# A nanobody against a putative pre-16S rRNA nuclease

The starting design is a 118-residue nanobody set against a mostly helical face of its target, a putative pre-16S rRNA nuclease from Bacillota.

Target: MQRVVGLDVGNKTIGVAVSDPLGLTAQGVTVLKRSQLTADVEAVINILERYQTQEVVIGLPLNMNGTKGPQAQVAEDFGAALQEQGIKISFIDERLTSVAAERVLLAGDVRRAKRKQVIDMLAAQLILEVYLQRRQAK

Starting binder: EVQLVESGGGLVQPGGSLRLSCTASGMVDDILLMGWYRQAPGNQRELAATINSNGRTAYADSVKGRFTISRDKNTVYLQMNSLKPEDTAVYYCHLYRILSEDSARRYWGQGTQVTVSS

A model of the two together, with the target as the first chain:
């Protein structure tokens, strides 16, 4: 088994979480500030090298009616760029009750700008937790 | 560290009620979320109910209208009414807290068994 990295990909930031070496639990690690796609992909690859993994899960923030909005397209474009680098990419549909519900509550609890990075990192952790639980059930 | 102590599980008939509680101790500042996940035999652990520090709540569709989550400081409660056999599960308390400007962590309780059967 190997670690898995979870990403919450946005326009301005990427929240990052990583699993333990057995792939059982998730912990938020950092938030990357976005600049250009190529540089952002390199930053994620450096994180993957640090944690010795090539498996990534990305949250997919679809609109509630199932259509792709700009945020979902941003996530898919980033996933495609990582796939071009040989990274194994999985997506988690964020409309699922647990991820969507907790993201809304986490976002609604931010009262100061300096806590936004922690919330983005927690969002990545939630995405990764859903993925790990689904993998363990198999 | 944070420790979570759950209570209130047990055996109940269909249509009955139970009230779970969970008290957090240790380093309990800056809690963002508290709530309950559950895991039935052979299933994935799933969210049942959660509440943020502002008192806003969220529920799984399967429990809406039957379960009510509430929070008093470092204690979270789950009032479970109109219980069904499908609610049979181990219920895990959780909390999610800020450790620093750049760090946060989710903590889990040991779980308490809820069994709904006639």
């Amino acid at each position: 088994m190997q670690r898995v990295v979870g990403l919450d990909v946005g326009n301005k930031t990427i929240g990052v979480a990583v699993s333990d070496p057995l792939g059982l639990t998730a912990q938020g690690v950092t938030v990357l500030k976005r600049s250009q796609l190529t540089a952002d992909v390199e930053a994620v690859i450096n994180i993957l090298e640090r944690y010795q993994t090539q498996e990534v899960v990305i949250g997919l923030p679809l609109n509630m009616n199932g259509t792709k909005g700009p945020q979902a397209q941003v996530a898919e474009d980033f996933g495609a760029a990582l796939q071009e680098q040989g990274i194994k990419i999985s997506f988690i549909d964020e409309r699922l009750t647990s991820v969507a519900a907790e993201r809304v509550l986490l976002a609604g609890d931010v009262r100061r700008a300096k806590r936004k990075q922690v919330i983005d990192m927690l969002a990545a952790q939630l995405i990764l937790e859903v993925y790990l639980q689904r993998r363990q059930a198999k | 560290e944070v420790q979570l102590v759950e209570s209130g599980g047990g055996l109940v008939q269909p249509g009955g009620s139970l009230r779970l509680s969970c008290t957090a101790s240790g380093m309990v500042d800056d809690i963002l979320l508290m709530g309950w996940y559950r895991q039935a035999p052979g299933n994935q652990r799933e969210l049942a109910a959660t509440i943020n520090s502002n008192g806003r709540t969220a529920y799984a569709d399967s429990v809406k209208g039957r379960f009510t989550i509430s929070r008093d400081k470092n204690t979270v409660y789950l009032q479970m009414n109109s219980l069904k056999p499908e609610d049979t599960a181990v219920y895990y308390c959780h909390l999610y807290r800020i450790l620093s400007e750049d760090s946060a962590r989710r903590y889990w309780g040991q779980g308490t068994q809820v069994t709904v059967s006639s």

Residues are numbered sequentially along each chain, not by an antibody scheme. The binder's CDR1 and CDR2 cover the target's Leu105 and Leu106, its CDR3 reaches Gln27, Arg115, Leu122 and Glu129, and its framework meets Ser98, Glu102 and Arg134.

All structures and binding outcomes here are computed by a model, not measured. Each step changes the parent sequence, meaning the best binder so far, and is compared with it.

## CDR3 and the target's leucines

Step 1 is N52T/Y96L. Asn52 lies against the target's Leu105 and hydrogen-bonds to its backbone; Tyr96 contacts target Leu106 and Leu122, bonding to the latter's backbone. Carrying these changes, the binder is predicted to bind far worse. No reliable pose emerges, but leucine lacks tyrosine's reach and hydroxyl, which may matter.

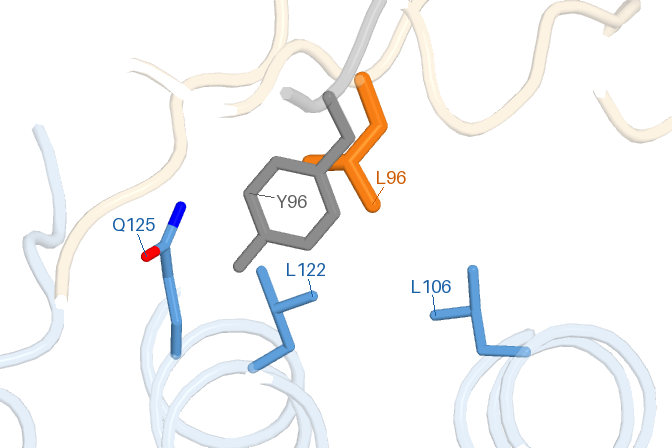
Y96L near target Leu106, Leu122 and Gln125, with the old side chain gray, the new one orange and target residues blue. Dashes in these pictures mark polar contacts in a single prediction; the text follows the consensus of the predictions, so the two can differ.

Step 2, L32R/Y96P, replaces two residues resting on the target's Leu106. The variant's predicted affinity sinks far below the parent's, and its placement is uncertain. Charge beside a leucine, or proline's backbone constraint, could be responsible.

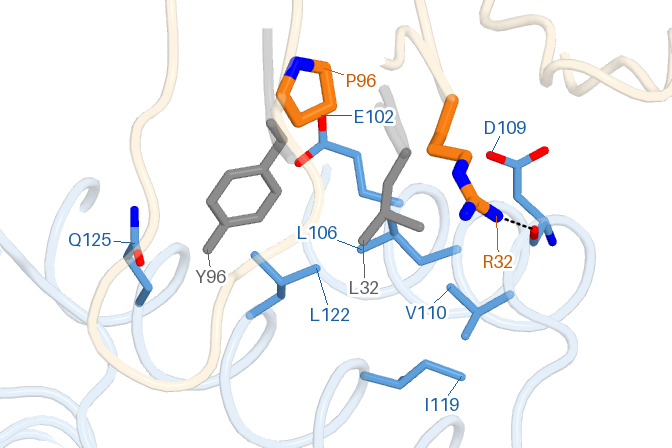
L32R/Y96P near target Leu106, Asp109 and Leu122.

Step 3 is A104N/R106Y. Ala104 touches target Leu122 and makes a backbone hydrogen bond to Gln27, while Arg106 forms salt bridges with target Glu102 and Glu129. Applied to this binder, the pair yields much looser predicted binding. The pose is unresolved, though tyrosine cannot supply the charge those glutamates probably favor.

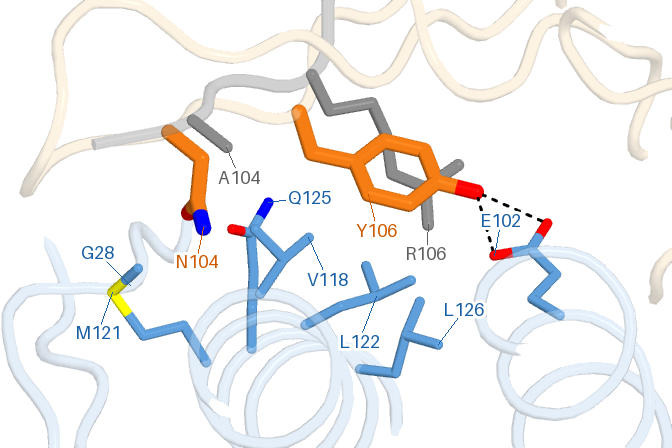
A104N/R106Y near target Glu102, Leu122 and Gln125.

Step 4, A58F/R106Y, removes the same arginine along with Ala58, which sits against target Leu105. When you put these into the binder, predicted affinity falls, again without a dependable pose. The lost salt bridges are a suspect common to steps 3 and 4.

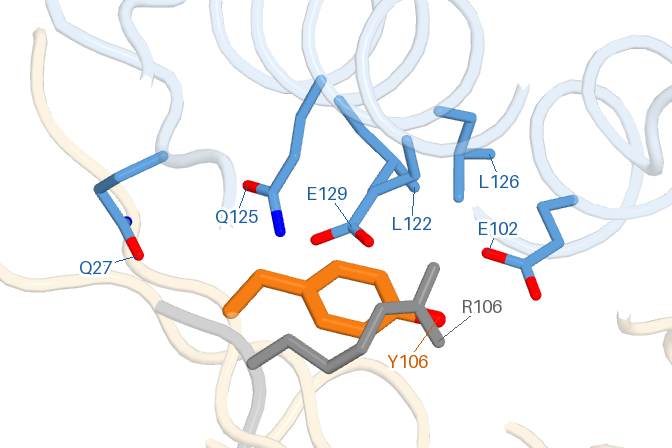
R106Y near target Glu102 and Glu129.

## Around Leu105 and Glu129

Step 5 is R56D/T57I, at two CDR2 residues that only graze the target's Leu105. With these changes, the binder is predicted to bind better, and it becomes the parent sequence. Both new residues still graze Leu105, Asp56 also brushes target Gly108, and binder Ala104 gains a backbone hydrogen bond to Gln125. Such light contacts do not clearly explain the gain.

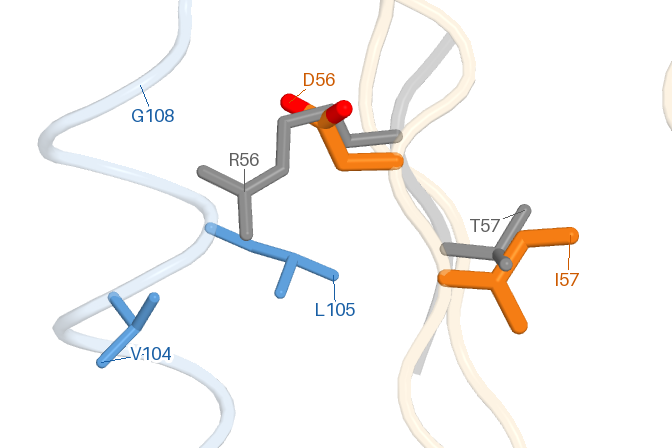
R56D/T57I beside target Val104, Leu105 and Gly108.

Step 6 is Y96K/S100K. Tyr96 now lies against target Leu122 and Leu126 and hydrogen-bonds to Gln125 and Glu129; Ser100 skims target Arg115 and Val118. The variant's modelled affinity drops far below the parent's, with no trustworthy pose. Lysine may substitute poorly for the ring, and Lys100 could be repelled by Arg115.

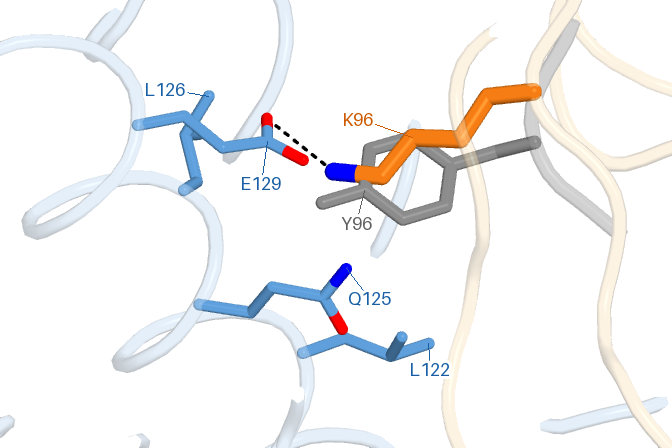
Y96K near target Leu122, Gln125, Leu126 and Glu129.

Step 7, N52T/I57F, alters Asn52, bonded to the backbone of target Leu105, and Ile57, at that leucine's edge. It yields a binder predicted to be about equivalent, so the parent stays. Thr52 loses the hydrogen bond but contacts both Leu105 and target Asp109, while Phe57 remains peripheral. Binder residues 32, 33 and 53 gain contacts with Asp109, perhaps offsetting packing lost elsewhere. That Thr52 is tolerated here points toward Y96L as the trouble in step 1.

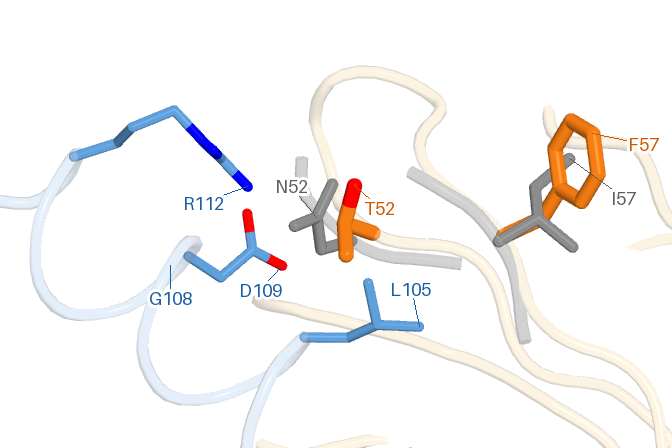
N52T/I57F near target Leu105 and Asp109.

Step 8, Y96H/R106K, exchanges the tyrosine bonded to target Gln125 and Glu129 and the arginine bridging Glu102 and Glu129. With these in place, predicted affinity falls steeply, and no pose is convincing. Keeping a ring and a positive charge seems insufficient, possibly because both replacements are shorter.

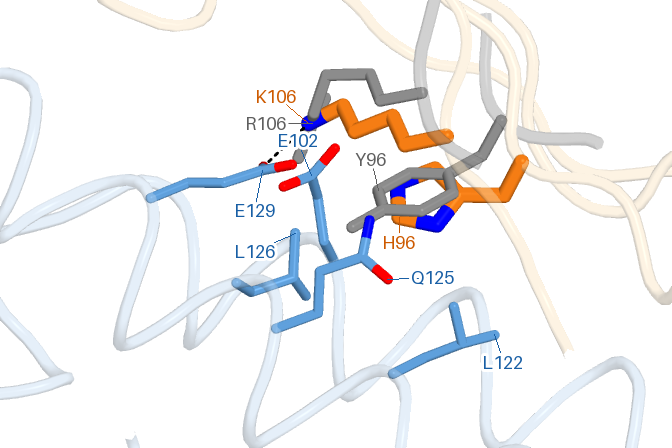
Y96H/R106K near target Glu102, Leu126 and Glu129.

## Around Asp109 and Arg115

Step 9 is D30E/L33M. Asp30 forms a salt bridge with the target's Arg112, and Leu33 nestles against target Glu102, Leu105 and Leu106. Carrying both changes, the binder is expected to bind better, and they are kept. Glu30 pairs with target Arg115 instead, while Met33 retains all three contacts and adds a backbone hydrogen bond to Asp109. Binder Leu32, Asn52 and Ser53 also gain contacts with that aspartate, which plausibly outweighs packing lost at target Leu105 and Leu122.

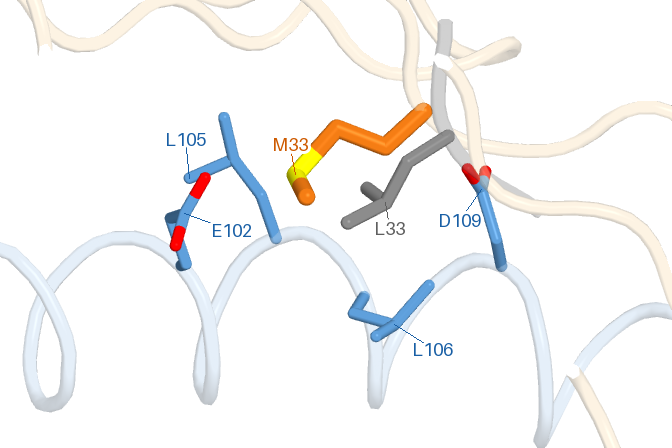
L33M against target Glu102, Leu105, Leu106 and Asp109.

Step 10 is D102M/R106W. The binder's Asp102 lightly touches target Gln117, Val118 and Met121, and Arg106 bridges the two target glutamates. The variant's predicted affinity lies far below the parent's. It cannot be placed reliably, but a bulky, neutral indole probably suits that acidic pair poorly.

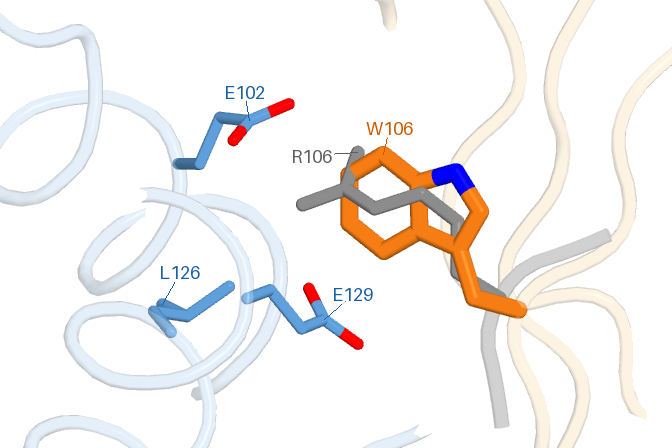
R106W, with the variant laid onto the parent's pose, near target Glu102, Leu126 and Glu129.

Step 11 is S53P/I57P. Ser53 hydrogen-bonds to target Asp109 through backbone and side chain, and Ile57 skims Leu105. The pair yields a far looser binder in the model, with an undetermined pose. Proline has neither an amide hydrogen nor a hydroxyl to offer Asp109, and two prolines may distort CDR2.

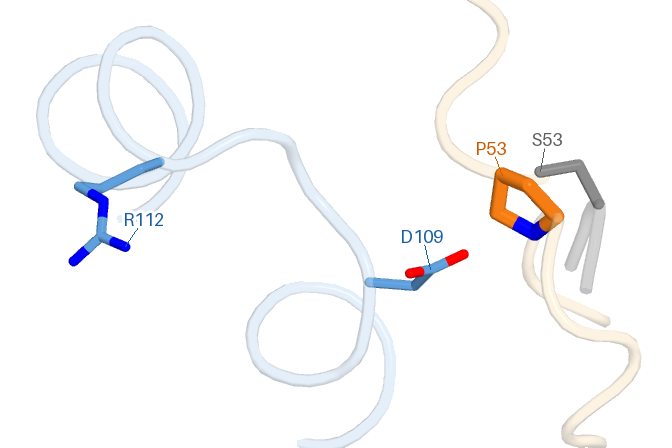
S53P near target Asp109 and Arg112.

Step 12 is E101K/S103E. Glu101 makes only faint contact with target Arg115, Gln117 and Val118, as does Ser103 with Gln27 and Val118. When you introduce these changes, predicted affinity falls sharply. Lys101 just brushes Val118, Glu103 brushes Gln27 and Met121, and binder Leu32 and Met33 lose their contacts with Asp109. Reversing a charge near Arg115 may be unfavorable even without close contact.

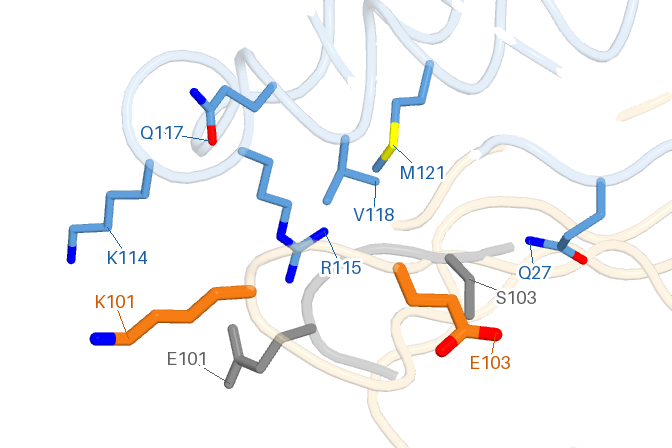
E101K/S103E near target Gln27, Arg115, Val118 and Met121.

## From Ala101 to Glu129

Step 13 is Y96W/R106P. Here Tyr96 contacts target Leu106 and Leu126 and hydrogen-bonds to Glu129, which Arg106 bridges along with Glu102. So changed, the binder is predicted to bind far worse. Trp96 spreads over Leu106, Leu122, Gln125 and Leu126 but loses the hydrogen bond, and Pro106 forms no salt bridge. Broader packing apparently cannot compensate for leaving the glutamates without these partners.

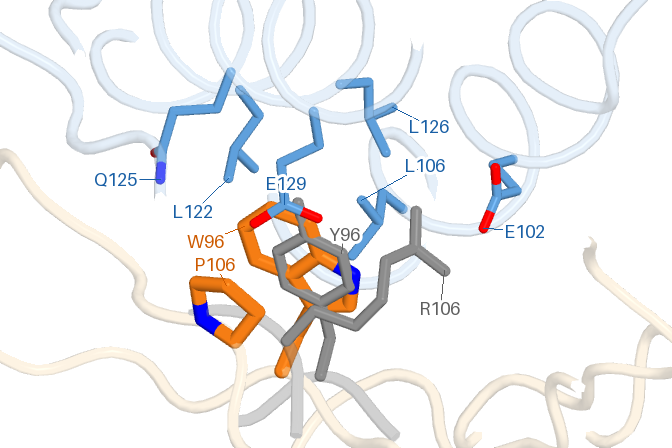
Y96W/R106P near target Glu102, Leu106, Leu122 and Glu129.

Step 14 is A58Y/A104V. Ala58 scarcely reaches target Ala101 and Leu105, and Ala104 makes a backbone hydrogen bond to target Gln125. The variant's predicted affinity rises, making it the parent sequence. Tyr58 settles against Ala101, and Val104 keeps the bond while adding contact with target Val118. Both probably fill space the alanines left open, though their contributions cannot be separated.

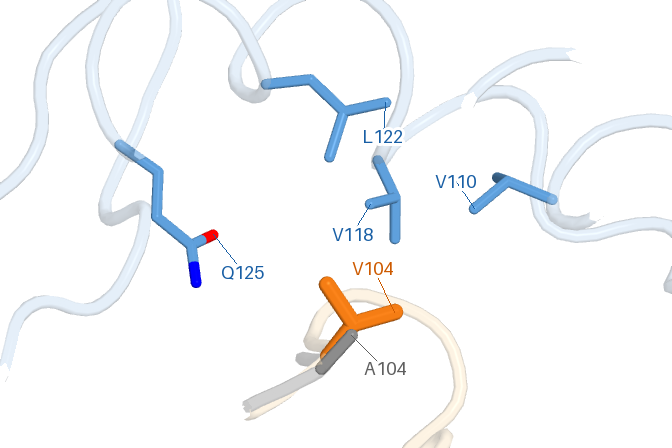
A104V near target Val118, Leu122 and Gln125.

## CDR1 and CDR2 along the target's Leu105 to Arg112

Step 15 is L32T/N54K. Leu32 rests on target Leu106 and Asp109, and Asn54 on target Arg112. The pair yields much weaker predicted binding. Thr32 keeps both contacts and hydrogen-bonds to Asp109, while Lys54 bonds to the backbone of target Gly108 but approaches Arg111. Repulsion there, and Met33's lost bond to Asp109, may outweigh the new bonds.

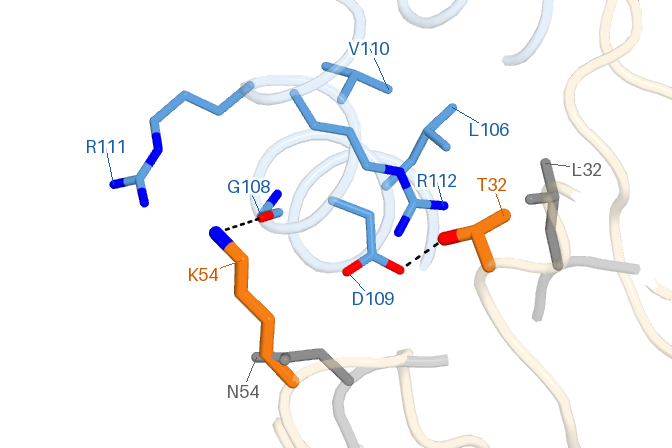
L32T/N54K near target Leu106, Gly108, Asp109 and Arg111.

Step 16 is M33W/N52R. Met33 contacts target Glu102, Leu105, Leu106 and Asp109, while Asn52 touches Asp109 and bonds to Leu105's backbone. With these changes, predicted affinity plunges, and no credible pose results. The larger side chains may crowd a closely fitted patch.

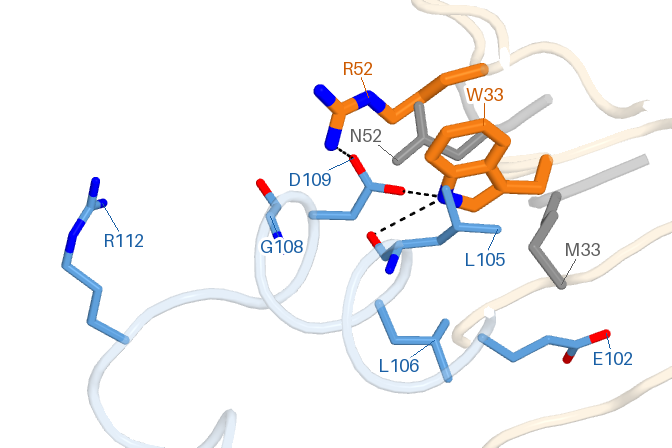
M33W/N52R near target Glu102, Leu105, Leu106 and Asp109.

Step 17, S53I/R106L, replaces the serine whose backbone bonds to target Asp109 and the arginine between the target glutamates. Carrying them, the binder is expected to bind far worse. Its pose is unsettled, but two hydrophobic residues facing acidic groups are a likely mismatch.

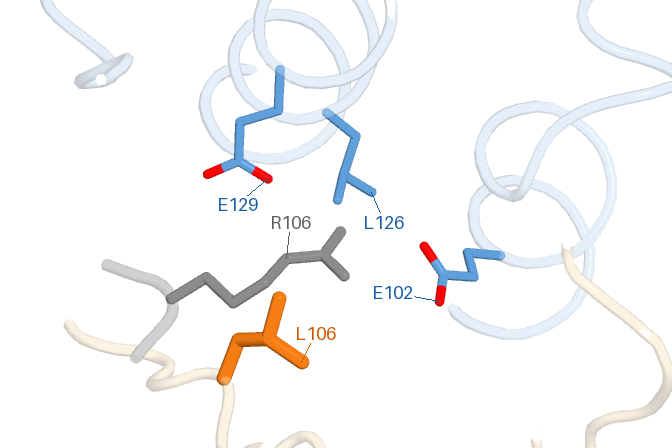
R106L near target Glu102, Leu126 and Glu129.

Step 18, S53H/I98V, changes that same Asp109-bonded serine and Ile98, which leans on target Arg115. The variant's computed affinity sinks far below the parent's. His53 preserves the backbone bond, but Val98 hardly reaches Arg115, and binder Ser100 and Tyr96 lose their bonds to Arg115 and Glu129. A loosened CDR3 could explain this, although His53 may contribute.

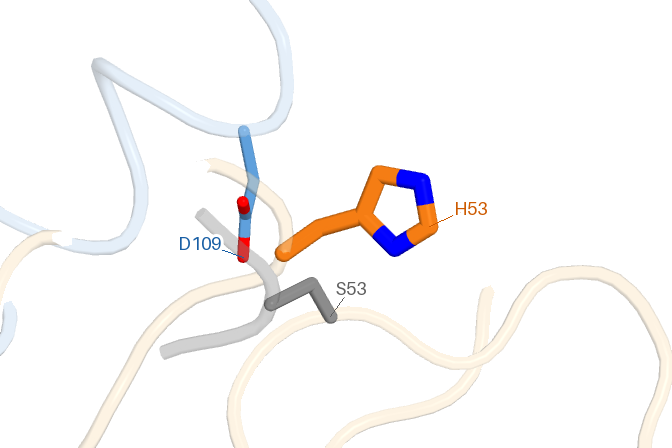
S53H beside target Asp109.

## What the target wants

The best design comes from step 14 and carries D30E/L33M/R56D/T57I/A58Y/A104V. It is predicted to bind far better than the start, with a confidently modelled interface.

Final binder: EVQLVESGGGLVQPGGSLRLSCTASGMVDEILMMGWYRQAPGNQRELAATINSNGDIYYADSVKGRFTISRDKNTVYLQMNSLKPEDTAVYYCHLYRILSEDSVRRYWGQGTQVTVSS

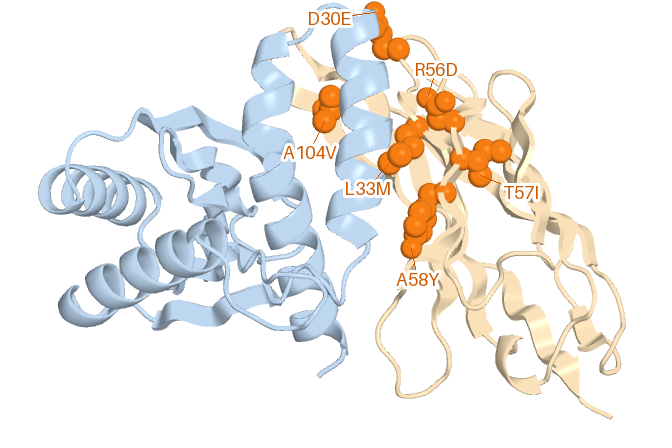
The whole final complex, with the target pale blue, the binder pale orange and side chains that differ from the start as orange spheres.

The predictions favor Arg106 between the target's Glu102 and Glu129, and Tyr96 combining a ring against target Leu106 with a hydrogen bond to Glu129. Every variant replacing either fares worse, although each also carries a second change.

They also favor moderately sized hydrophobic residues, Leu32 and Met33, over the target's Leu105 and Leu106, with small polar residues at binder positions 52 and 53 and backbone bonds to target Asp109. Around this core, the binder's Tyr58, Ile98 and Val104 cover target Ala101, Arg115 and Val118, while framework Tyr37, Gln44 and Leu47 engage Glu102, Arg134 and Ser98.

The predictions argue against lysine near the target's Arg111 or Arg115, prolines in the contacting loops, and added bulk at binder positions 33, 52 and 53. Extra packing seems most useful where it leaves the salt bridges and hydrogen bonds intact.